# Designing a minibinder against a Streptomyces anti-sigma factor antagonist

The target is an anti-sigma factor antagonist from Streptomyces, or possibly one domain of it. Its binding site combines helical surfaces with neighbouring loops, mixing hydrophobic and charged side chains.

Target sequence: MTEETSWLGGTAPDWPGGRAQNCVRVSECAEPGAWVVKVEGALDMDSMDPFAQALMAAAHRMPRVVVDASGVIFADSMFLNLLLRVRPETHVVVAAPRPNLRRLLELTGVDRVLDVCETVSDALS

Starting binder, 90 residues in four helices: MSEREISREKILESIESLDGFSEEELVQAFIIDIVVYKRILVSEVGKEKAIKVRKHFSRKLKKHLNNESKVRKLSKEFKEVFIKLMEEKQ

The predicted pose of the binder on its target:
Amino acid sequence: MTEETSWLGGTAPDWPGGRAQNCVRVSECAEPGAWVVKVEGALDMDSMDPFAQALMAAAHRMPRVVVDASGVIFADSMFLNLLLRVRPETHVVVAAPRPNLRRLLELTGVDRVLDVCETVSDALS
Amino acid sequence: MSEREISREKILESIESLDGFSEEELVQAFIIDIVVYKRILVSEVGKEKAIKVRKHFSRKLKKHLNNESKVRKLSKEFKEVFIKLMEEKQ
């Protein structure tokens, strides 16, 4: 692990064990006419499944799904693909993206085909 | 249209086309991640580190193009490197 990052120069492994860094938490809340799916953590190809299952189930049942992204510290193109794939089934809105996720949405152009709001409250209006 | 807008449209189309996530699609997805995240890293931690990250992961991906298990491991390593760099920036 430490040797895998030595090519960056002088980096020491001093962050918490990988479990905390790789732990994805998903919580859900019903609202009138919408389902809020909150996701926290770092989403990669191996940690995506809990979010994917919650998102797809909500999209099947609700006319609007708000993804509360306020706890997302990393996401990849699989995350973006999931958001794009549920669009035919529900009105998906990404709420409260942190700066890096907002930048990802902008650089990929996903923000031009999905609704992105600053807050969950705005996404529910 | 600028070159950036055309490239952004192609990136979006590539993301939309991912379906089923075969080995080839996982490679495609990771290439997109490397390309897009290099730009984020340039602004966040400087061009030198961004280039090192892109070169490192591009080189490793090239060695493992037909190995799904290795590509998934590289994706996880890429995530960990990005998070580490953001934490050190803070």

Every structure and every effect on binding here is a computer prediction, not a measurement. Each variant is compared with the parent sequence, meaning the best design so far. Residues belong to the binder unless assigned to the target.

## The target's hydrophobic patches and loops

In which direction does p.Leu12Met/p.Ile40Val push binding? Sharply downward, the prediction says. Leu12 in helix 1 rests on target Gly109, Val110 and Val113, whereas the flexible methionine finds no steady contact. In helix 2, Ile40 covers target Arg103, Leu104 and Leu107, while the shorter valine only grazes two of them. Either loss could be responsible.

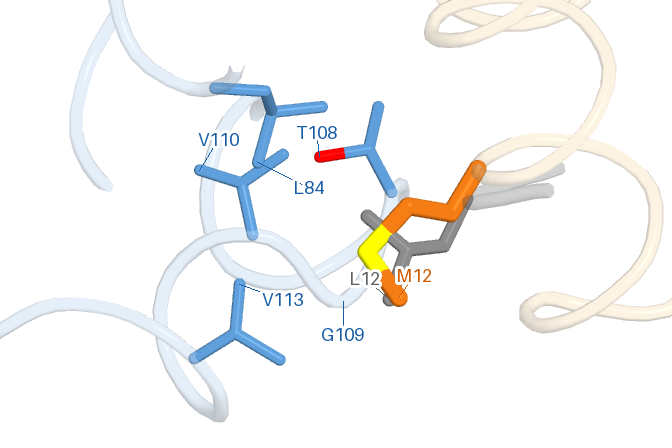
p.Leu12Met near target Gly109, Val110 and Val113, with the old side chain gray, the new one orange and target residues blue. Dashes in these pictures mark polar contacts in a single prediction; only those that persist from model to model count as bonds in the text.

Does p.Glu77Pro/p.Phe78Asn compromise binding? Yes, severely in the prediction, which finds no reliable arrangement. Glu77 sits near the like-charged target Glu4, and Phe78 lies against target Phe74. Proline may disrupt helix 4, and asparagine cannot replace an aromatic ring.

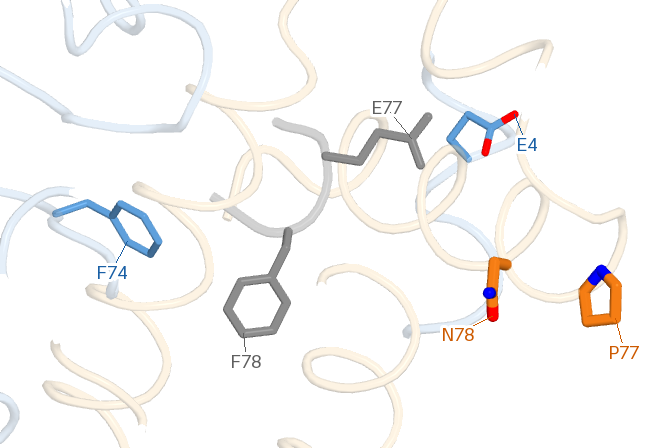
p.Glu77Pro/p.Phe78Asn laid onto the parent's pose beside target Glu4 and Phe74.

Would p.Phe30Ser/p.Arg72Gln bind better or worse than the parent sequence? Much worse, as modelled. Phe30 in helix 2 brushes target Met45, while Arg72 in helix 4 hydrogen-bonds to that residue's backbone and forms a salt bridge with target Asp46. Neither replacement holds a contact, and nearby helix 4 packing also weakens.

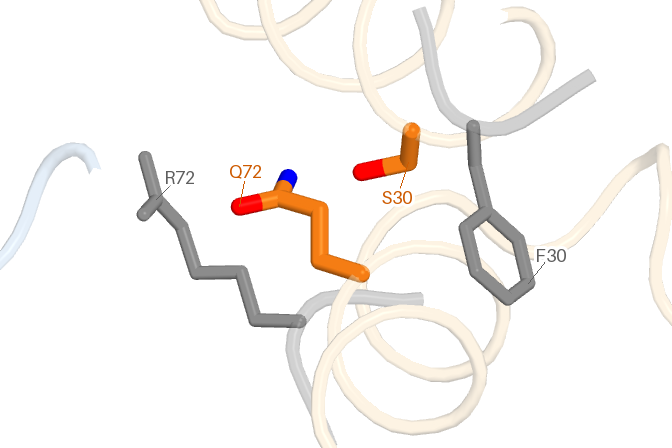
p.Phe30Ser/p.Arg72Gln with the old binder laid onto the new pose and no target residue close enough to draw.

True or false: p.Glu44Asp/p.Ser75Asn would outperform the parent sequence. False; it is predicted to underperform. In helix 2, position 44 trades a glancing contact with target Asn100 for a salt bridge with target Arg103. In helix 4, Ser75 fits against target Met45, but asparagine only skims that area, which may outweigh the new bridge.

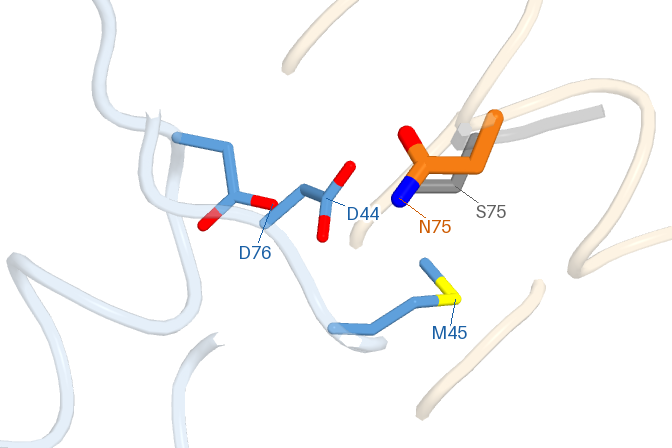
p.Ser75Asn beside target Asp44, Met45 and Asp76.

## Helix 1 and the target surface around Val110

Which way does p.Arg4Tyr/p.Leu12Gln move binding? Predicted binding falls steeply. Arg4 has no steady partner, and tyrosine just reaches target Leu107. Gln12 loses all of leucine's packing, plausibly because a polar amide suits this hydrophobic patch poorly.

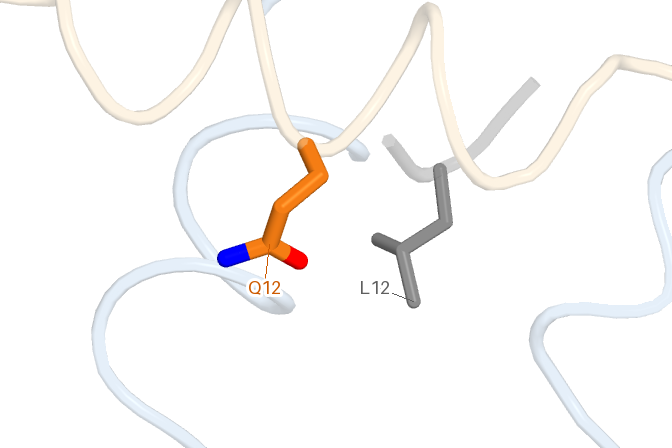
p.Leu12Gln with the old binder laid onto the new pose and no target residue close enough to draw.

Is binding compromised by p.Leu12Phe/p.Glu80Asn? No, it is predicted to strengthen. Phe12 keeps leucine's contacts and adds target Leu84, suggesting that the broad ring fills the patch more fully. In helix 4, Glu80 leans on target Trp15, which asparagine only brushes. Neither change is tested alone, and both enter the parent sequence.

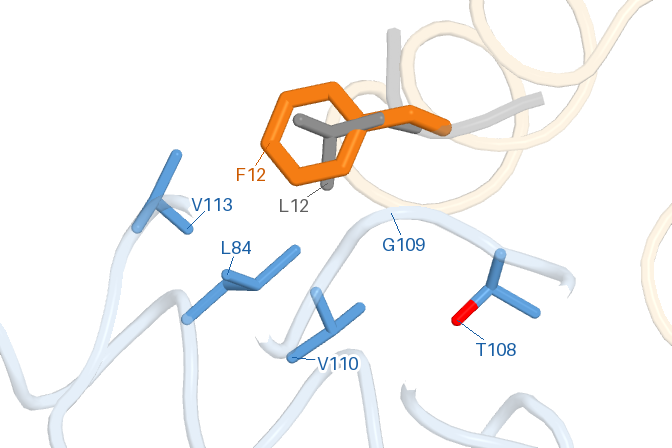
p.Leu12Phe among target Leu84, Gly109, Val110 and Val113.

Is p.Phe12Ile/p.Ile83Ala a better or worse binder to order? Far worse by prediction, with no dependable docking. Isoleucine branches near the backbone and may not span the patch that Phe12 covers. Alanine is probably too short to reach target Gln21 and Ile73, which Ile83 contacts from helix 4.

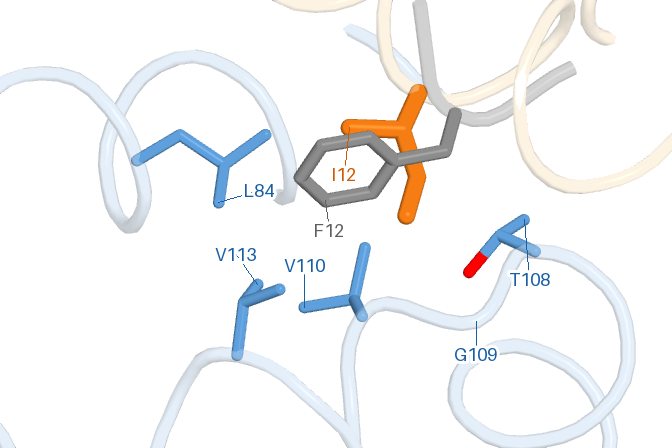
p.Phe12Ile near target Leu84, Gly109, Val110 and Val113.

## Around target Ser77 and Phe74

True or false: p.Ile32Leu/p.Asp33Glu would beat the parent sequence. False; it trails badly in the prediction. In helix 2, Ile32 touches target Ser77, and Asp33 hydrogen-bonds to both its backbone and its side chain. Leucine loses its contact, the longer glutamate keeps only the backbone bond, and the binder shifts. This spot seems to demand precise geometry.

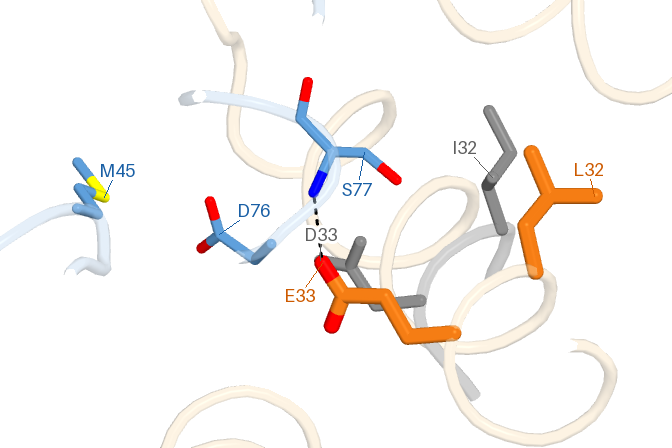
p.Ile32Leu/p.Asp33Glu beside target Asp76 and Ser77.

Where does p.Val71Ser/p.Asn80Phe take binding? Far downward in the prediction, leaving the binder's placement uncertain. Both original helix 4 residues make only light contacts, Val71 with target Met45 and Asn80 with target Trp15, Gly18 and Asn22. These do little to explain the drop, though the bulky ring might crowd the interface.

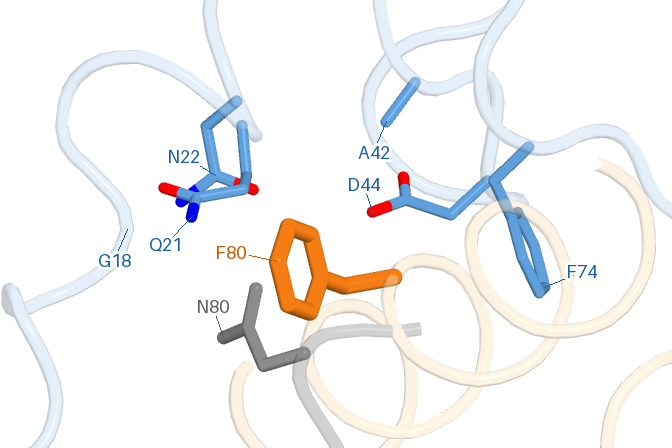
p.Asn80Phe laid onto the parent's pose near target Gly18, Gln21 and Asn22.

Does p.Phe30Gln/p.Phe82Arg harm binding? Yes, the predicted harm is large, and no convincing complex emerges. Phe30 lightly touches target Met45, and Phe82 in helix 4 nestles against target Phe74 and Asn100. Polar replacements could spoil both this packing and the binder's own fold.

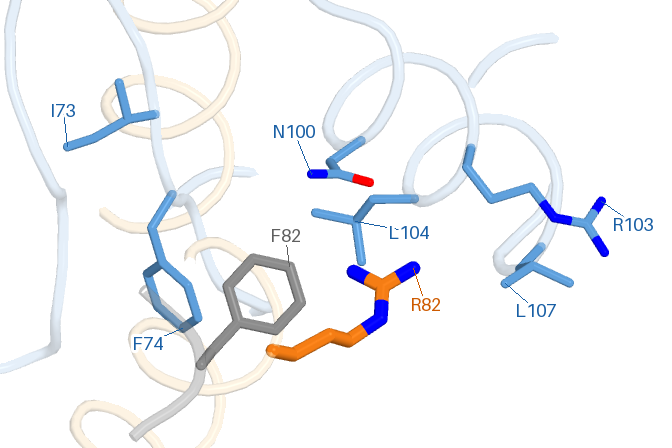
p.Phe82Arg laid onto the parent's pose near target Phe74, Asn100 and Arg103.

Should p.Ile31Ala/p.Tyr37Phe bind better or worse? Neither; predicted binding is about the same. In helix 2, neither residue at 31 engages the target. Phe37 loses tyrosine's hydrogen bond to the backbone of target Ala75, but keeps target Phe74 and Leu104 and adds target Asp76. The ring appears to matter more than the hydroxyl. The parent sequence stays.

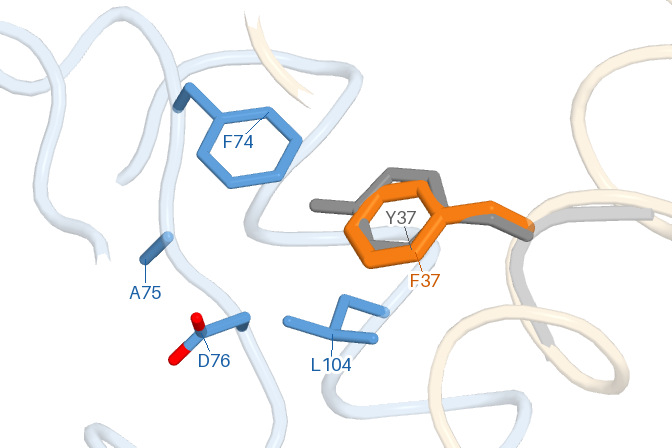
p.Tyr37Phe among target Phe74, Ala75, Asp76 and Leu104.

## Across the target's helical face

True or false: p.Arg8Tyr/p.Ile15Tyr would outdo the parent sequence. False; it is predicted to fall far short, without a settled position. In helix 1, Arg8 hydrogen-bonds to the backbone of target Glu106 and runs along target Leu107 to Gly109. Ile15 tucks among target Ser77, Leu80, Asn81 and Thr108. Tyrosines may be too wide for these close fits.

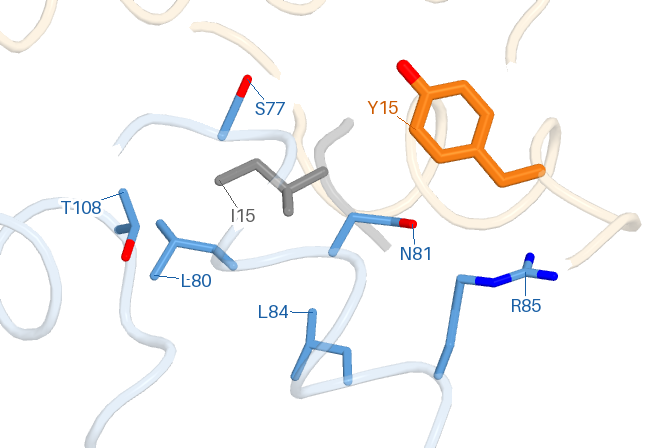
p.Ile15Tyr laid onto the parent's pose among target Ser77, Leu80, Asn81 and Thr108.

In which direction does p.Asp33Ser/p.Phe78Trp push binding? Strongly downward, as computed, with no trustworthy pose. Serine may be too short to reproduce Asp33's bonds to target Ser77, and tryptophan may overfill Phe78's place against target Phe74.

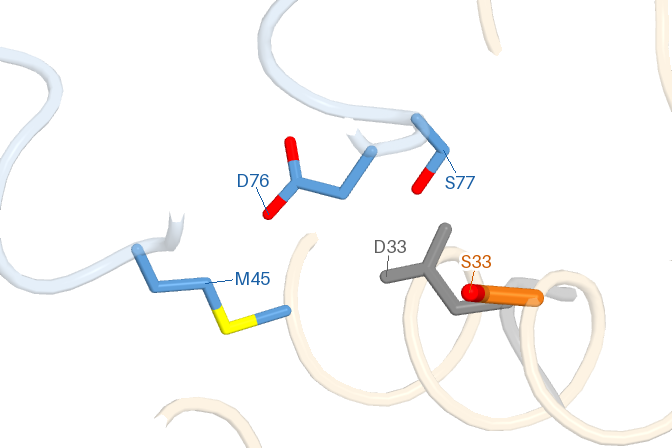
p.Asp33Ser laid onto the parent's pose beside target Asp76 and Ser77.

Does p.His56Leu/p.Phe82Trp weaken binding? Yes, greatly in the prediction. His56 in helix 3 contacts target Trp7, and leucine does not. Trp82 keeps target Phe74 and Asn100 and adds target Ile73, but the binder shifts and Arg8 loses much of its hold. The local gain may come at the expense of the overall fit.

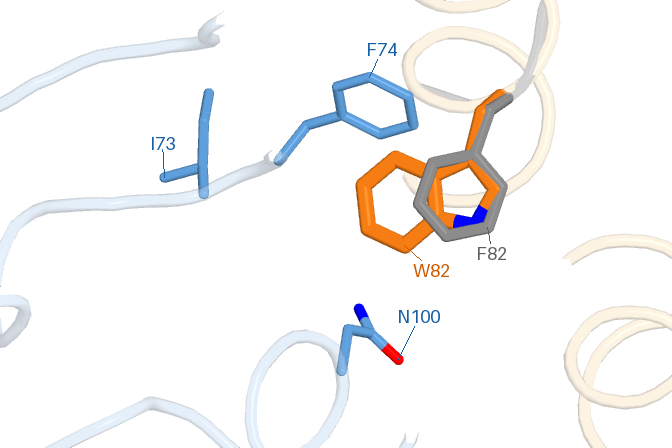
p.Phe82Trp against target Ile73, Phe74 and Asn100.

Would p.Glu16Arg/p.Lys38Tyr bind better or worse? Better; predicted binding improves. Position 16 in helix 1 rests on target Leu84 before and after, while position 38 in helix 2 has no steady partner either way. The contacts do not explain the gain. Both changes join the parent sequence.

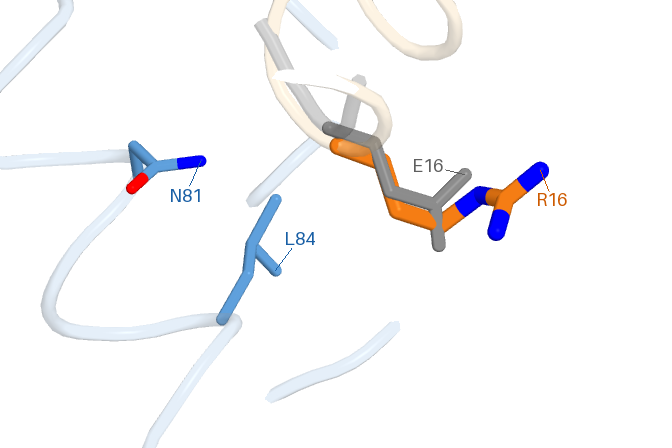
p.Glu16Arg beside target Asn81 and Leu84.

## The acidic loops and helix 2

True or false: p.Ser75Arg/p.Met86Ile would outperform the parent sequence. False; the two are predicted to roughly tie. Arg75 exchanges serine's packing and backbone hydrogen bond at target Met45 for a salt bridge with target Asp76, apparently an even trade. Farther along helix 4, either residue at 86 just grazes target Asn100. Neither change is kept.

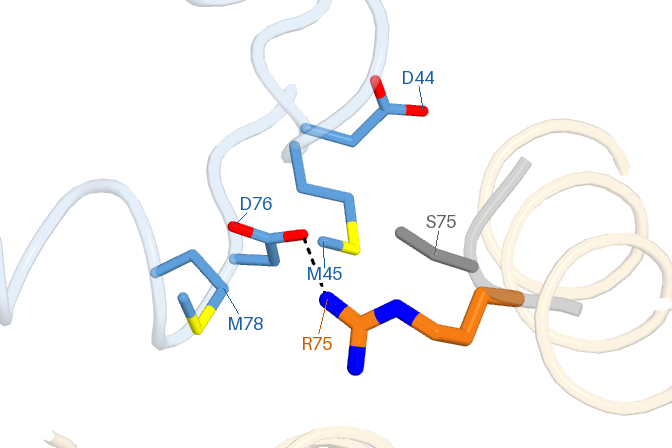
p.Ser75Arg near target Asp44, Met45 and Asp76.

Which way does p.Ser75Asp/p.Lys79Met send binding? A long way down in the prediction, with no credible complex. Lys79 in helix 4 lies across target Ala42 and Phe74 and forms a salt bridge with target Asp44, which methionine cannot make. Replacing Ser75 with aspartate also brings negative charge to acidic loops, probably causing repulsion.

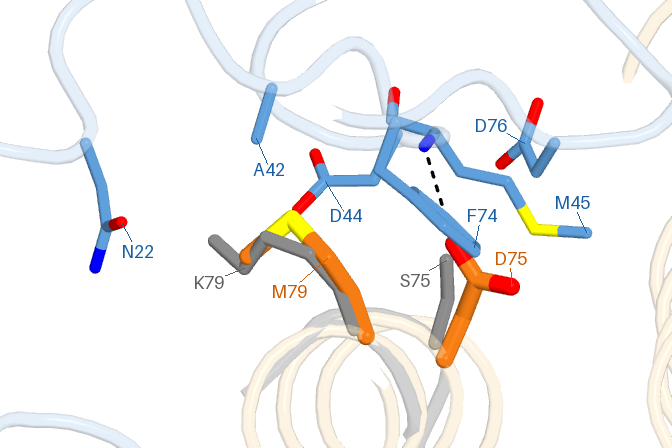
p.Ser75Asp/p.Lys79Met laid onto the parent's pose near target Asp44, Met45, Phe74 and Asp76.

Does p.Tyr37Phe/p.Glu87Arg compromise binding? No, predicted binding is intact. Phe37 again gives up the bond to target Ala75 while preserving the ring contacts. In helix 4, Glu87 skims target Gln21, whereas arginine lies against target Trp15. With no clear gain, the parent sequence stands.

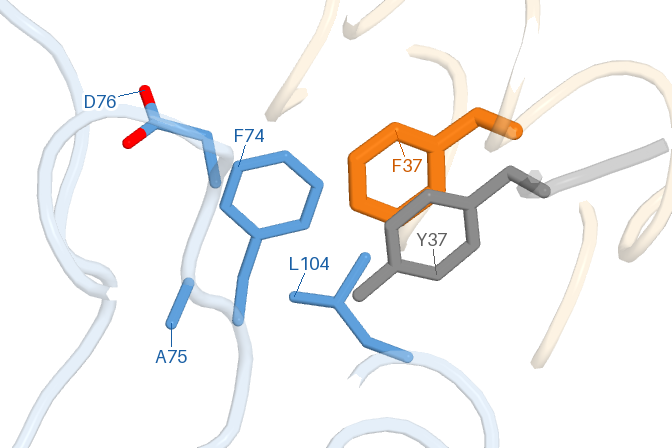
p.Tyr37Phe beside target Phe74, Ala75, Asp76 and Leu104.

Is p.Asp33Ala/p.Ile40Val a better or worse choice? Much worse by prediction, and its placement is unresolved. Alanine lacks the carboxylate that Asp33 offers target Ser77, and valine has less reach than Ile40 toward target Arg103 and Leu107. Either could account for the loss.

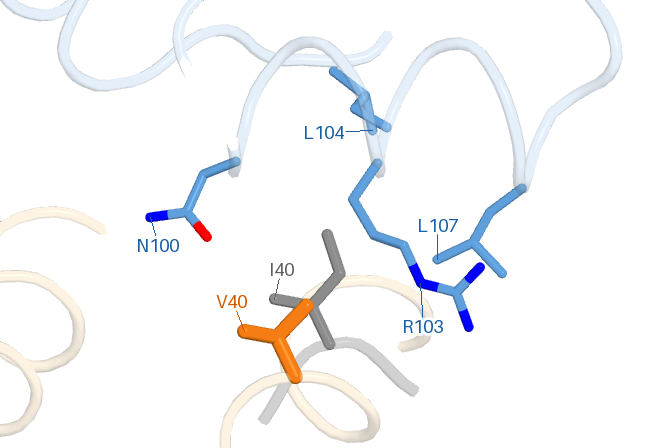
p.Ile40Val laid onto the parent's pose near target Arg103, Leu104 and Leu107.

## The whole interface

The best design carries p.Leu12Phe/p.Glu16Arg/p.Lys38Tyr/p.Glu80Asn. It has a confidently modelled interface and is predicted to bind far better than the starting binder.

Final sequence: MSEREISREKIFESIRSLDGFSEEELVQAFIIDIVVYYRILVSEVGKEKAIKVRKHFSRKLKKHLNNESKVRKLSKEFKNVFIKLMEEKQ

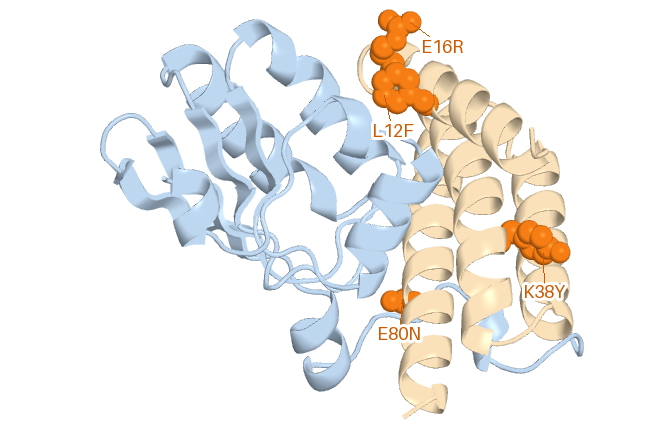
The final complex, with the target pale blue, the binder pale orange and side chains that differ from the start as orange spheres.

Because changes come in pairs, lessons about single positions are inferences. In helix 1, the predictions favor phenylalanine at 12 across target Leu84, Val110 and Val113, flanked by Arg8 and Ile15. Leucine serves at 12, but variants with methionine, glutamine or isoleucine fare poorly.

In helix 2, they favor aspartate at 33 for hydrogen bonding to target Ser77, despite the nearby target Asp76, with Ile32 alongside. Position 37 takes tyrosine or phenylalanine, and Ile40 supplies the reach to target Leu107.

In helix 4, they favor Phe78 and Phe82 against target Phe74, with Arg72 and Lys79 facing the loop around target Asp44, and serine or arginine at 75. Arg16, Tyr38 and Asn80 belong to the best design, though their individual roles are unclear.

The predictions argue against polar residues or tryptophan in place of those phenylalanines, altering Asp33, shortening Ile40, placing proline within helix 4 and adding negative charge beside the target's acidic loops.